The target is a PEP-CTERM sorting domain-containing protein from a Burkholderiaceae bacterium, and the binder is a nanobody (VHH).

Target sequence: MFKFRSWVQAGVVALCCWGGAASALQVQFTAVDVVDTTPGSDAWRYDYVASGAFAEFQGFTLIYDRAAYAGLSLTAPPAASAFDPTLAQPDMGLGVDGLLSLTAQRSIGAGESFAFSVGFVHLGVGKPGSQPFELFADDFSITGGGITSAVPEPATTALMLVGLMALGLRARRH

Starting nanobody: QVQLVESGGGLVQPGRSLRLSCAASGYSSSLYIMAWYRQAPGKQRELVASILLETKTRYADSVKGRFTISRDNGKNTVYLQMNSLKPEDTAVYYCNVRRYDYWGQGTQVTVSS

A model of the two together, with the target as the first chain:
């Protein structure tokens, strides 16, 4: 009799994963498979478009799991008048994730878009996915976070909702 | 899971220097933002300095120009160089990893007149 609550809760979780609604900063990416003739290398690039408000010296950090990313490069930096980038490599031996931090050099308005690109070698299987991010204040205190969103295809959101509903129906068989 | 060990505190005369160390074990990605806090008797814990990776730093106004935060590249250690110490700097100094809200046991700094 109470299985409907579990199904409804699964549906709510699926809706929460759809967008960056947990943060004022919105970061969208397109994953581009870069042509590579080197055997065993799987080179990719993220092309980001982001928007969000920052005061001078506030910023955010993108986090790249060391198990999935190597050889990070900032192939297209944001405008230097807007952000100062800091890049750190992932390293399995040291147990560190890769990081790209963008520190605002001036006030950034909520309606202002900015773009940048990160090249990398993908260590996982298939298409590389979303990255978590954290927001920081001018004293570097962490003020929030979120997850980047892939640029959706016209039918992608509908297919994701249909797929999550199908999984919810299968979970109810239990 | 992260363990933080502060060291380098002690009793010093005003105008002298001390260097504090914080060794972190267990994680390195959590070290992208590290901070020093201090707590004097009867006061709330206050931020002293913070560092993003190895280069970007922030300081409380009361310590600007006297204290320097730094980290050892390739090691999980952060430092606080404290110059021109004043009696008002007397406190227990704590290292903090910002992402996980982990704290060490602290190291006592006493600046006696």
């Amino acid at each position: 009799m109470f299985k409907f609550r579990s199904w409804v809760q699964a549906g709510v979780v699926a809706l929460c994963c759809w967008g960056g609604a947990a943060s004022a900063l919105q970061v969208q990416f397109t994953a581009v498979d870069v042509v590579d003739t080197t055997p065993g290398s799987d080179a990719w690039r993220y092309d980001y478009v982001a928007s969000g408000a920052f005061a001078e010296f506030q910023g955010f950090t993108l986090i790249y799991d060391r198990a999935a990313y190597a050889g990070l490069s900032l192939t297209a930096p944001p405008a230097a008048s807007a952000f100062d980038p800091t890049l750190a490599q992932p390293d399995m031996g040291l147990g560190v994730d890769g990081l790209l931090s963008l520190t605002a050099q001036r006030s950034i308005g909520a309606g202002e878009s900015f773009a940048f690109s990160v090249g990398f070698v993908h260590l996982g299987v298939g298409k590389p996915g979303s990255q978590p991010f954290e927001l920081f204040a001018d004293d570097f205190s962490i003020t929030g976070g979120g997850i980047t969103s892939a640029v959706p295809e016209p039918a992608t959101t509908a297919l994701m909702l249909v797929g999550l509903m199908a999984l919810g129906l299968r979970a109810r068989r239990h | 899971q992260v363990q933080l060990v502060e060291s380098g505190g002690g009793l010093v005369q005003p105008g002298r220097s001390l260097r504090l160390s914080c060794a972190a074990s267990g994680y390195s990605s959590s070290l992208y933002i590290m901070a020093w806090y201090r707590q004097a008797p009867g006061k709330q814990r206050e931020l002293v300095a913070s560092i993003l990776l190895e280069t970007k730093t922030r300081y409380a106004d009361s310590v600007k120009g006297r204290f320097t935060i730094s980290r050892d590249n390739g090691k999980n250690t952060v430092y606080l160089q404290m110059n021109s110490l004043k009696p008002e700097d007397t406190a227990v100094y704590y290292c903090n990893v910002r992402r996980y809200d982990y704290w060490g046991q602290g190291t006592q700094v006493t600046v006696s007149s």

All structures and outcomes here are computed predictions, so real binding may differ. Numbering is sequential along each chain and follows no antibody scheme.

The nanobody sits across several target strands and their adjoining loops. Its I33, S50, L52, K56 and R58 gather around target F140, while its Y32 and L53 meet target L99, and its S28 and S29 rest against target V96. Salt bridges join binder K56 to target D84 and binder R99 to target E134. Each variant is made from, and compared with, the best design so far, called the incumbent.

## Variant 1: S28F/I51Y

With S28F/I51Y, the modelled interface deteriorates. In CDR1, F28 meets target V96 just as serine does, and position 51 in CDR2 still only grazes target F140. Binder T55 gains a hydrogen bond to target T86, but binder L53 leaves target A88. Neither ring finds a new partner, and their effects cannot be separated.

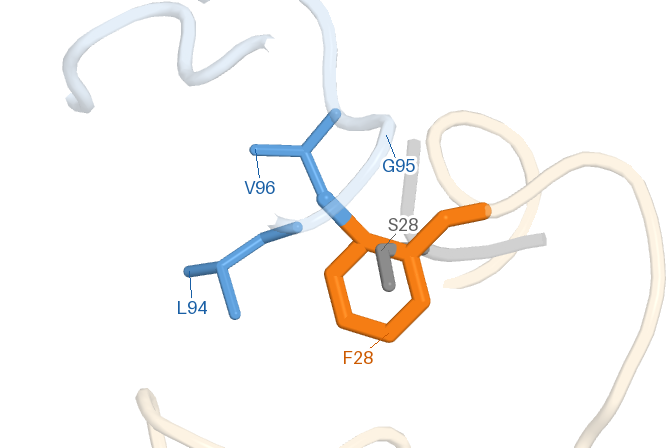
S28F beside target L94, G95 and V96, with the old side chain gray, the new one orange and target residues blue. In every panel, a dashed line is a polar contact in that particular model; the description keeps to bonds found in a majority of the models.

## Variant 2: S30T

S30T is predicted to be tolerated, with no clear gain. In CDR1, S30 has no lasting target contact, whereas threonine hydrogen-bonds to the backbone of target D97 and touches target L99. Binder S29 loses its contact with target D97, which may offset this. The starting design remains the incumbent.

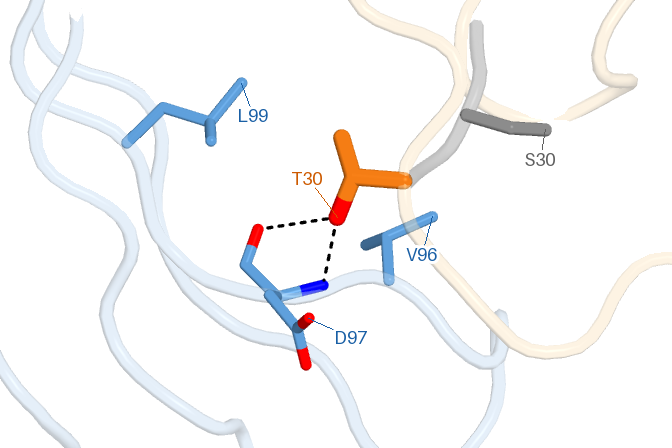
S30T with target V96, D97 and L99.

## Variant 3: L52W

L52W makes the nanobody far less likely to bind, by the model. This CDR2 leucine fits against target S101 and F140, and with tryptophan the complex cannot be placed reliably. The large indole probably exceeds the space available.

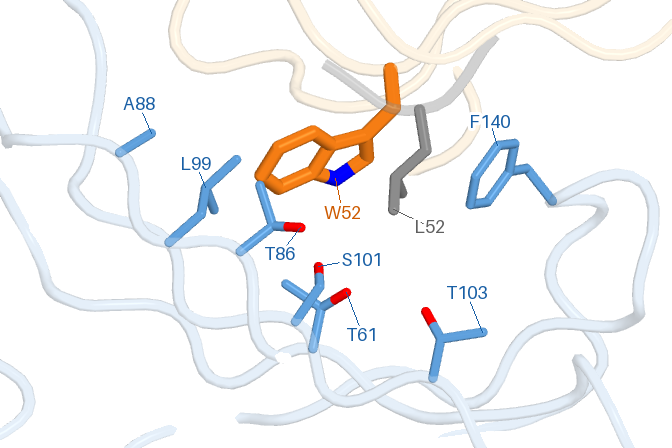
L52W among target residues including L99, S101 and F140.

## Variant 4: I33L/L52K

I33L/L52K is predicted to be severely damaging. Both I33 in CDR1 and L52 in CDR2 touch target F140 in the incumbent, but the variant has no dependable binding orientation. Burying a lysine charge beside that ring is a plausible cause, though the altered branching at 33 may also matter.

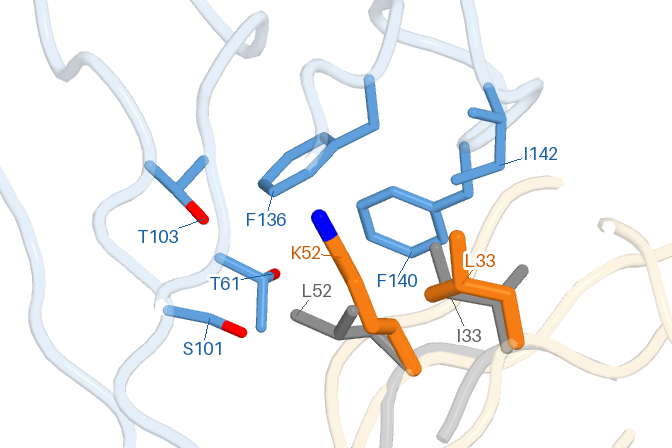
I33L/L52K laid onto the earlier design's pose, near target S101, F136 and F140.

## Variant 5: Y32K/L53W

The modelled interface deteriorates sharply with Y32K/L53W. In the incumbent, Y32 of CDR1 lies against target T61, L99 and E134 and hydrogen-bonds to the last, while L53 of CDR2 covers target T86, A88 and L99. No trustworthy arrangement emerges for the variant. Losing the aromatic ring, crowding position 53, or both could be responsible.

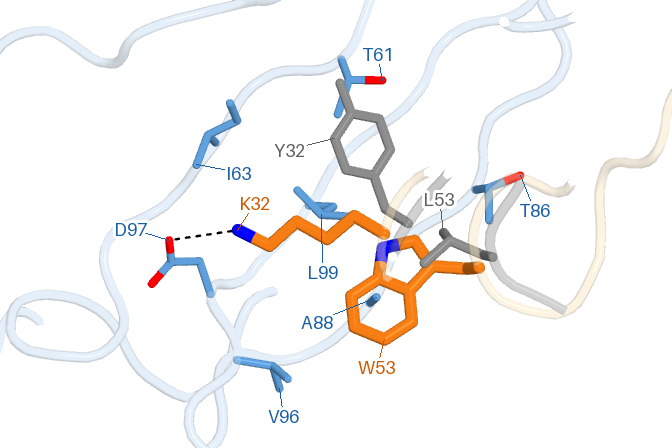
Y32K/L53W with target residues including T61, T86, A88 and L99.

## Variant 6: L53M

L53M is predicted to be advantageous, and this variant becomes the incumbent. Methionine keeps leucine's contacts with target T86 and L99 but gives up target A88. Binder K56 also loses its packing against target D84 and T103 and its hydrogen bond to target T86. These losses do not explain the gain, though a flexible, unbranched side chain may settle more easily onto the strands.

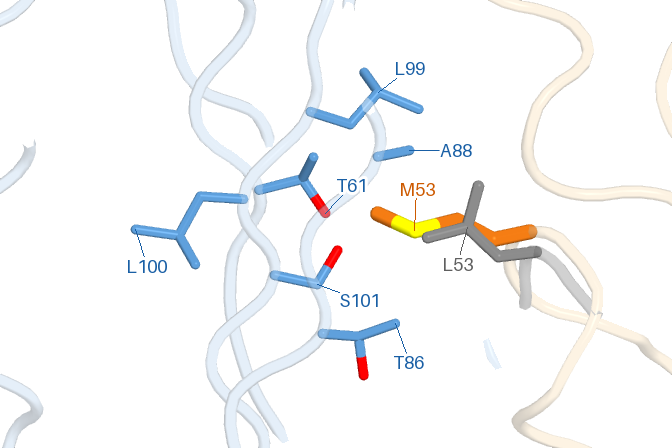
L53M beside target T86, A88, L99 and S101.

## Variant 7: L52G

By the model, L52G leaves the design much less likely to bind. The incumbent's L52 nestles against target F136 and F140, and with glycine the binder's placement becomes uncertain. Taken with the tryptophan result, this suggests a site that needs hydrophobic filling of about leucine's size.

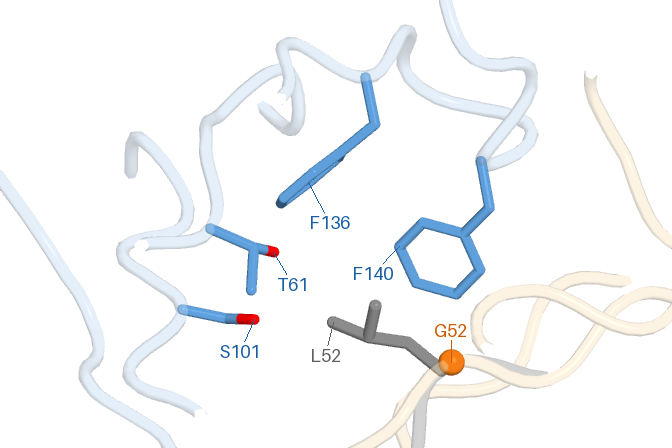
L52G laid onto the earlier design's pose, with target T61, S101, F136 and F140.

## Variant 8: S29G/M53Y

The pair S29G/M53Y is predicted to be damaging. In CDR1, S29 hydrogen-bonds to target D97, while glycine only brushes that region. Y53 reaches target A88 but loses methionine's contacts with target T86 and L99. New contacts elsewhere, including a hydrogen bond from the binder's S28 backbone to target R66, apparently fail to compensate. Either mutation could carry the cost.

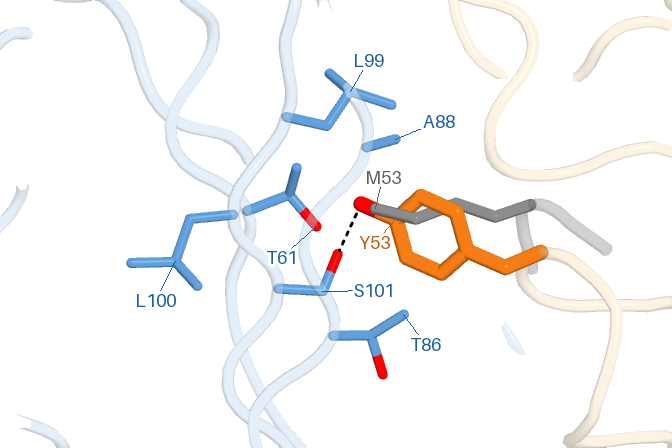
M53Y beside target T86, A88, L99 and S101.

## Variant 9: Y100D

Y100D leaves the modelled interface about as good as before and is not carried forward. Neither residue makes a stable target contact from this CDR3 position, which probably explains the indifference. Neighbouring binder R99 loses its packing against target E134 without evident cost.

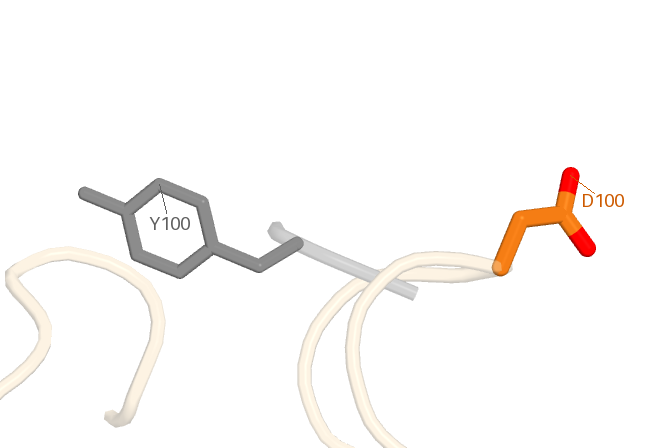
Y100D with the old binder laid onto the new pose and no target residue close enough to draw.

## Variant 10: Y32A

With Y32A, the model finds the design less likely to bind. Alanine still touches target T61 and L99, but loses both the packing and the hydrogen bond with target E134. Binder S30 and I33 pick up contacts with target D97 and F136, respectively. Even so, tyrosine's reach and hydroxyl appear to be worth more.

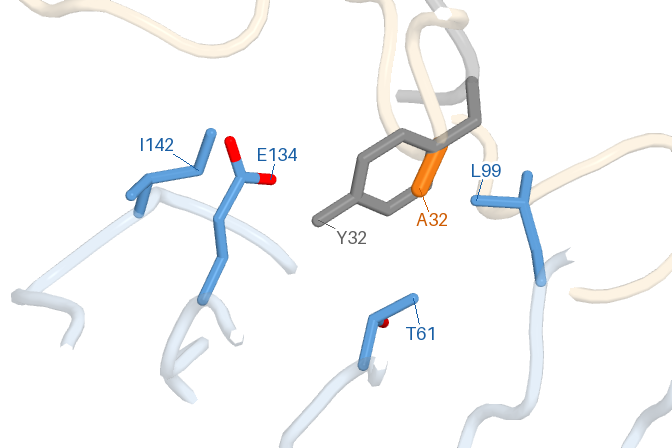
Y32A with target T61, L99, E134 and I142.

## Variant 11: I51W

I51W causes the modelled interface to deteriorate. Both side chains merely skim target F140, and the changes elsewhere are gains, such as binder M53 reaching target L87, so the contacts do not account for the result. Both variants with an aromatic residue at 51 fare worse, perhaps because the bulk disturbs the nanobody's own packing beneath CDR2.

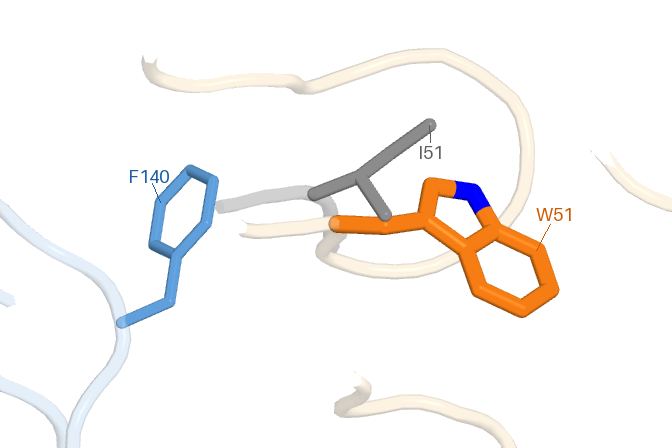
I51W with target F140.

## Variant 12: Y32M/R99N

Y32M/R99N is predicted to be highly damaging. In the incumbent, target E134 takes a hydrogen bond from binder Y32 and a salt bridge from R99 in CDR3. The variant removes the hydroxyl and the charge together, and no convincing complex forms in the model. Losing both links may be the cause, but the share due to R99N is unknown.

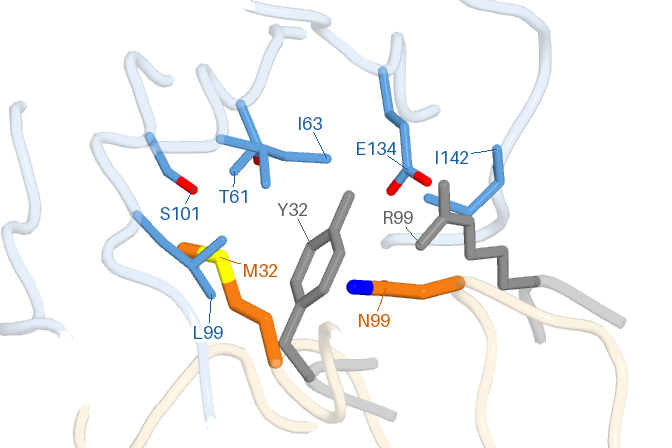
Y32M/R99N near target T61, L99 and E134.

## Variant 13: T55D

After T55D, the modelled interface deteriorates greatly. This CDR2 position has only marginal contact with target T86 before and after, while binder R58 loses its packing against target D138 and D139. The local contacts hardly explain so large an effect. An added negative charge may be unwelcome near this acidic surface, or aspartate may reshape the loop.

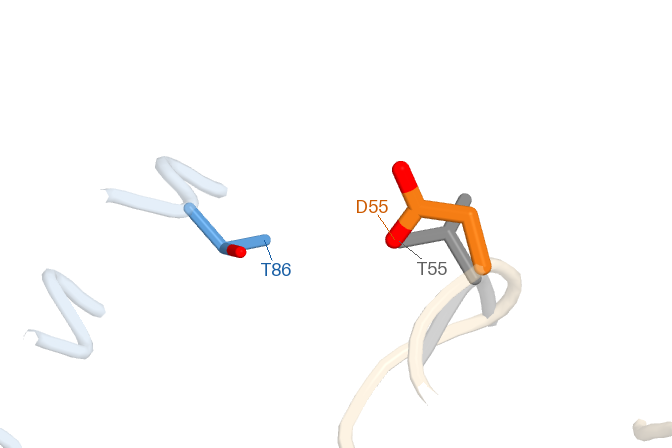
T55D beside target T86, with the old binder laid onto the new pose.

## Variant 14: R98I

The R98I variant is less likely to bind, according to the model. Isoleucine at this CDR3 position keeps the contact with target S141 and adds target F140, but cannot make arginine's hydrogen bond to the backbone of target D139. For this side chain, the added packing seems not to repay the loss.

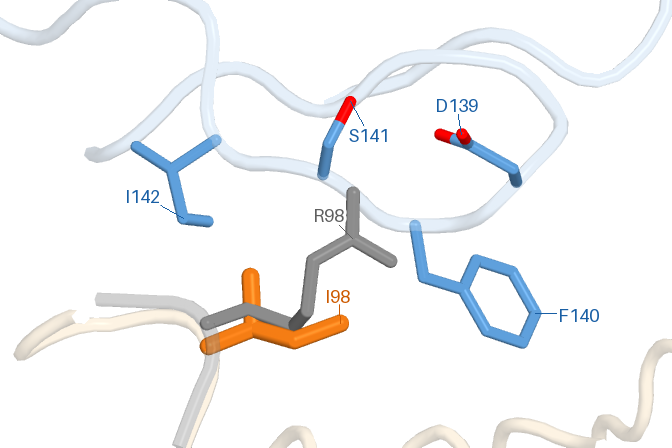
R98I alongside target D139, F140, S141 and I142.

## Variant 15: S30T/R98P

The modelled interface improves with S30T/R98P, and both mutations join L53M in the incumbent. T30 touches target V96 and hydrogen-bonds to the backbone of target D97, where serine has no steady partner. P98 gives up the hydrogen bond to target D139 and rests against target S141 and I142. Binder Y32 gains a hydrogen bond to target T61, and binder L52 reaches target S101.

Arginine's hydrogen bond is therefore dispensable here, possibly because proline steadies CDR3. S30T alone is neutral in the starting design and R98P is untested alone, so the credit belongs to the pair.

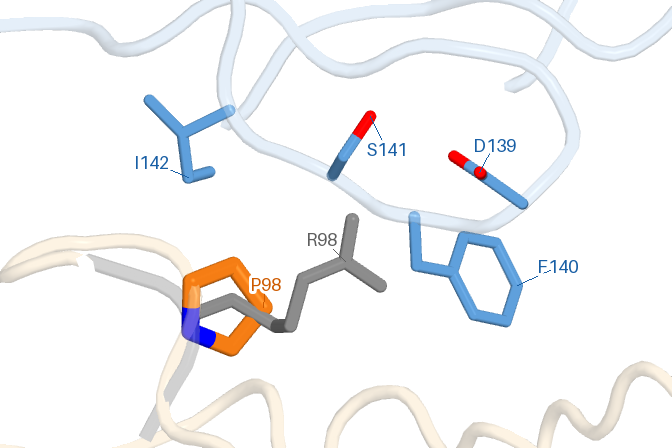
R98P alongside target D139, F140, S141 and I142.

## Variant 16: E54P

E54P is predicted to be damaging. In CDR2, glutamate has no persistent target contact, whereas proline meets target T86 and binder M53 loses that same contact. Binder Y32 trades its hydrogen bond to target T61 for packing against target E134. Proline's restricted backbone may pull this loop out of its preferred shape.

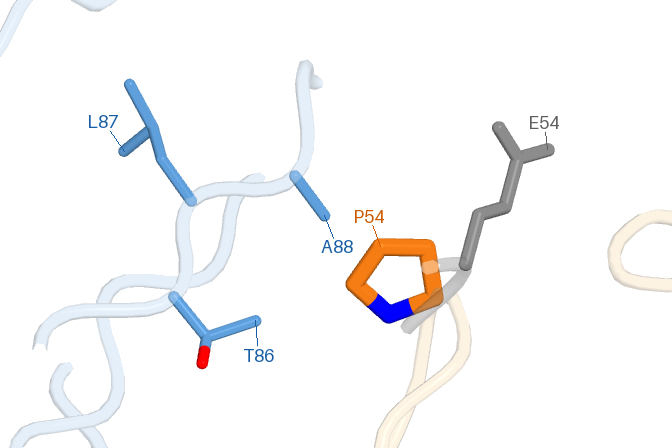
E54P near target T86, L87 and A88.

## Variant 17: L31I

L31I makes the design more likely to bind, by the model, and is carried forward. Neither side chain holds a contact with the target. Next door in CDR1, T30 gains packing and a further hydrogen bond with target D97, while binder Y32 loses its hydrogen bond to target T61. The benefit looks indirect, perhaps arising from the way beta-branched isoleucine positions the loop.

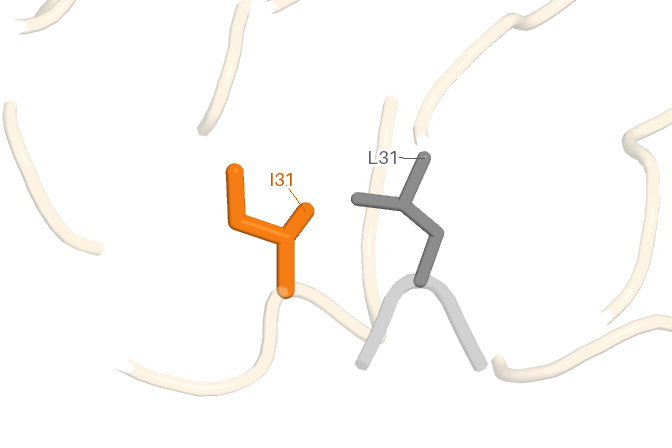
L31I, with no target residue close enough to draw.

## The resulting design

The best design overall carries S30T/L31I/L53M/R98P. By the model, it is far more likely to bind than the starting nanobody, and its interface is predicted with confidence.

Final sequence: QVQLVESGGGLVQPGRSLRLSCAASGYSSTIYIMAWYRQAPGKQRELVASILMETKTRYADSVKGRFTISRDNGKNTVYLQMNSLKPEDTAVYYCNVPRYDYWGQGTQVTVSS

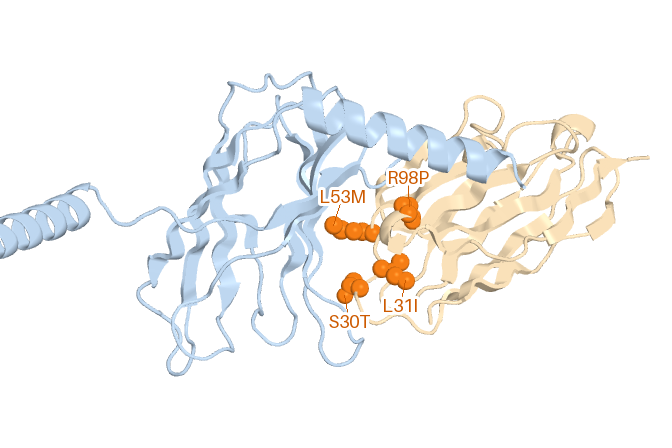
The whole final complex, with the target pale blue, the binder pale orange and the side chains that differ from the start as orange spheres.

## What this target wants from a binder

The predictions favor a closely fitted hydrophobic centre around target F140, supplied by binder I33 and L52. Position 52 appears to need a medium-sized aliphatic residue. Beside it, methionine is preferred over leucine at 53, where it spreads across target T86, L99 and S101.

Around that centre, the favored design answers the target's acidic residues with hydrogen-bond donors and positive charges. Binder Y32 and R99 engage target E134, binder K56 pairs with target D84, and binder T30 bonds to target D97. Binder S50 and R58 hold the backbone of target D139 and D138, respectively. Loop shape seems to matter too, with isoleucine favored at 31 and proline at 98 when accompanied by T30.

The predictions disfavor tryptophan or glycine at binder position 52 and probably a charge there, as well as loss of the tyrosine at 32, proline at 54, aspartate at 55 and isoleucine at 98. Large aromatics also look best avoided at 51 and possibly at 53, where they appear only alongside other mutations.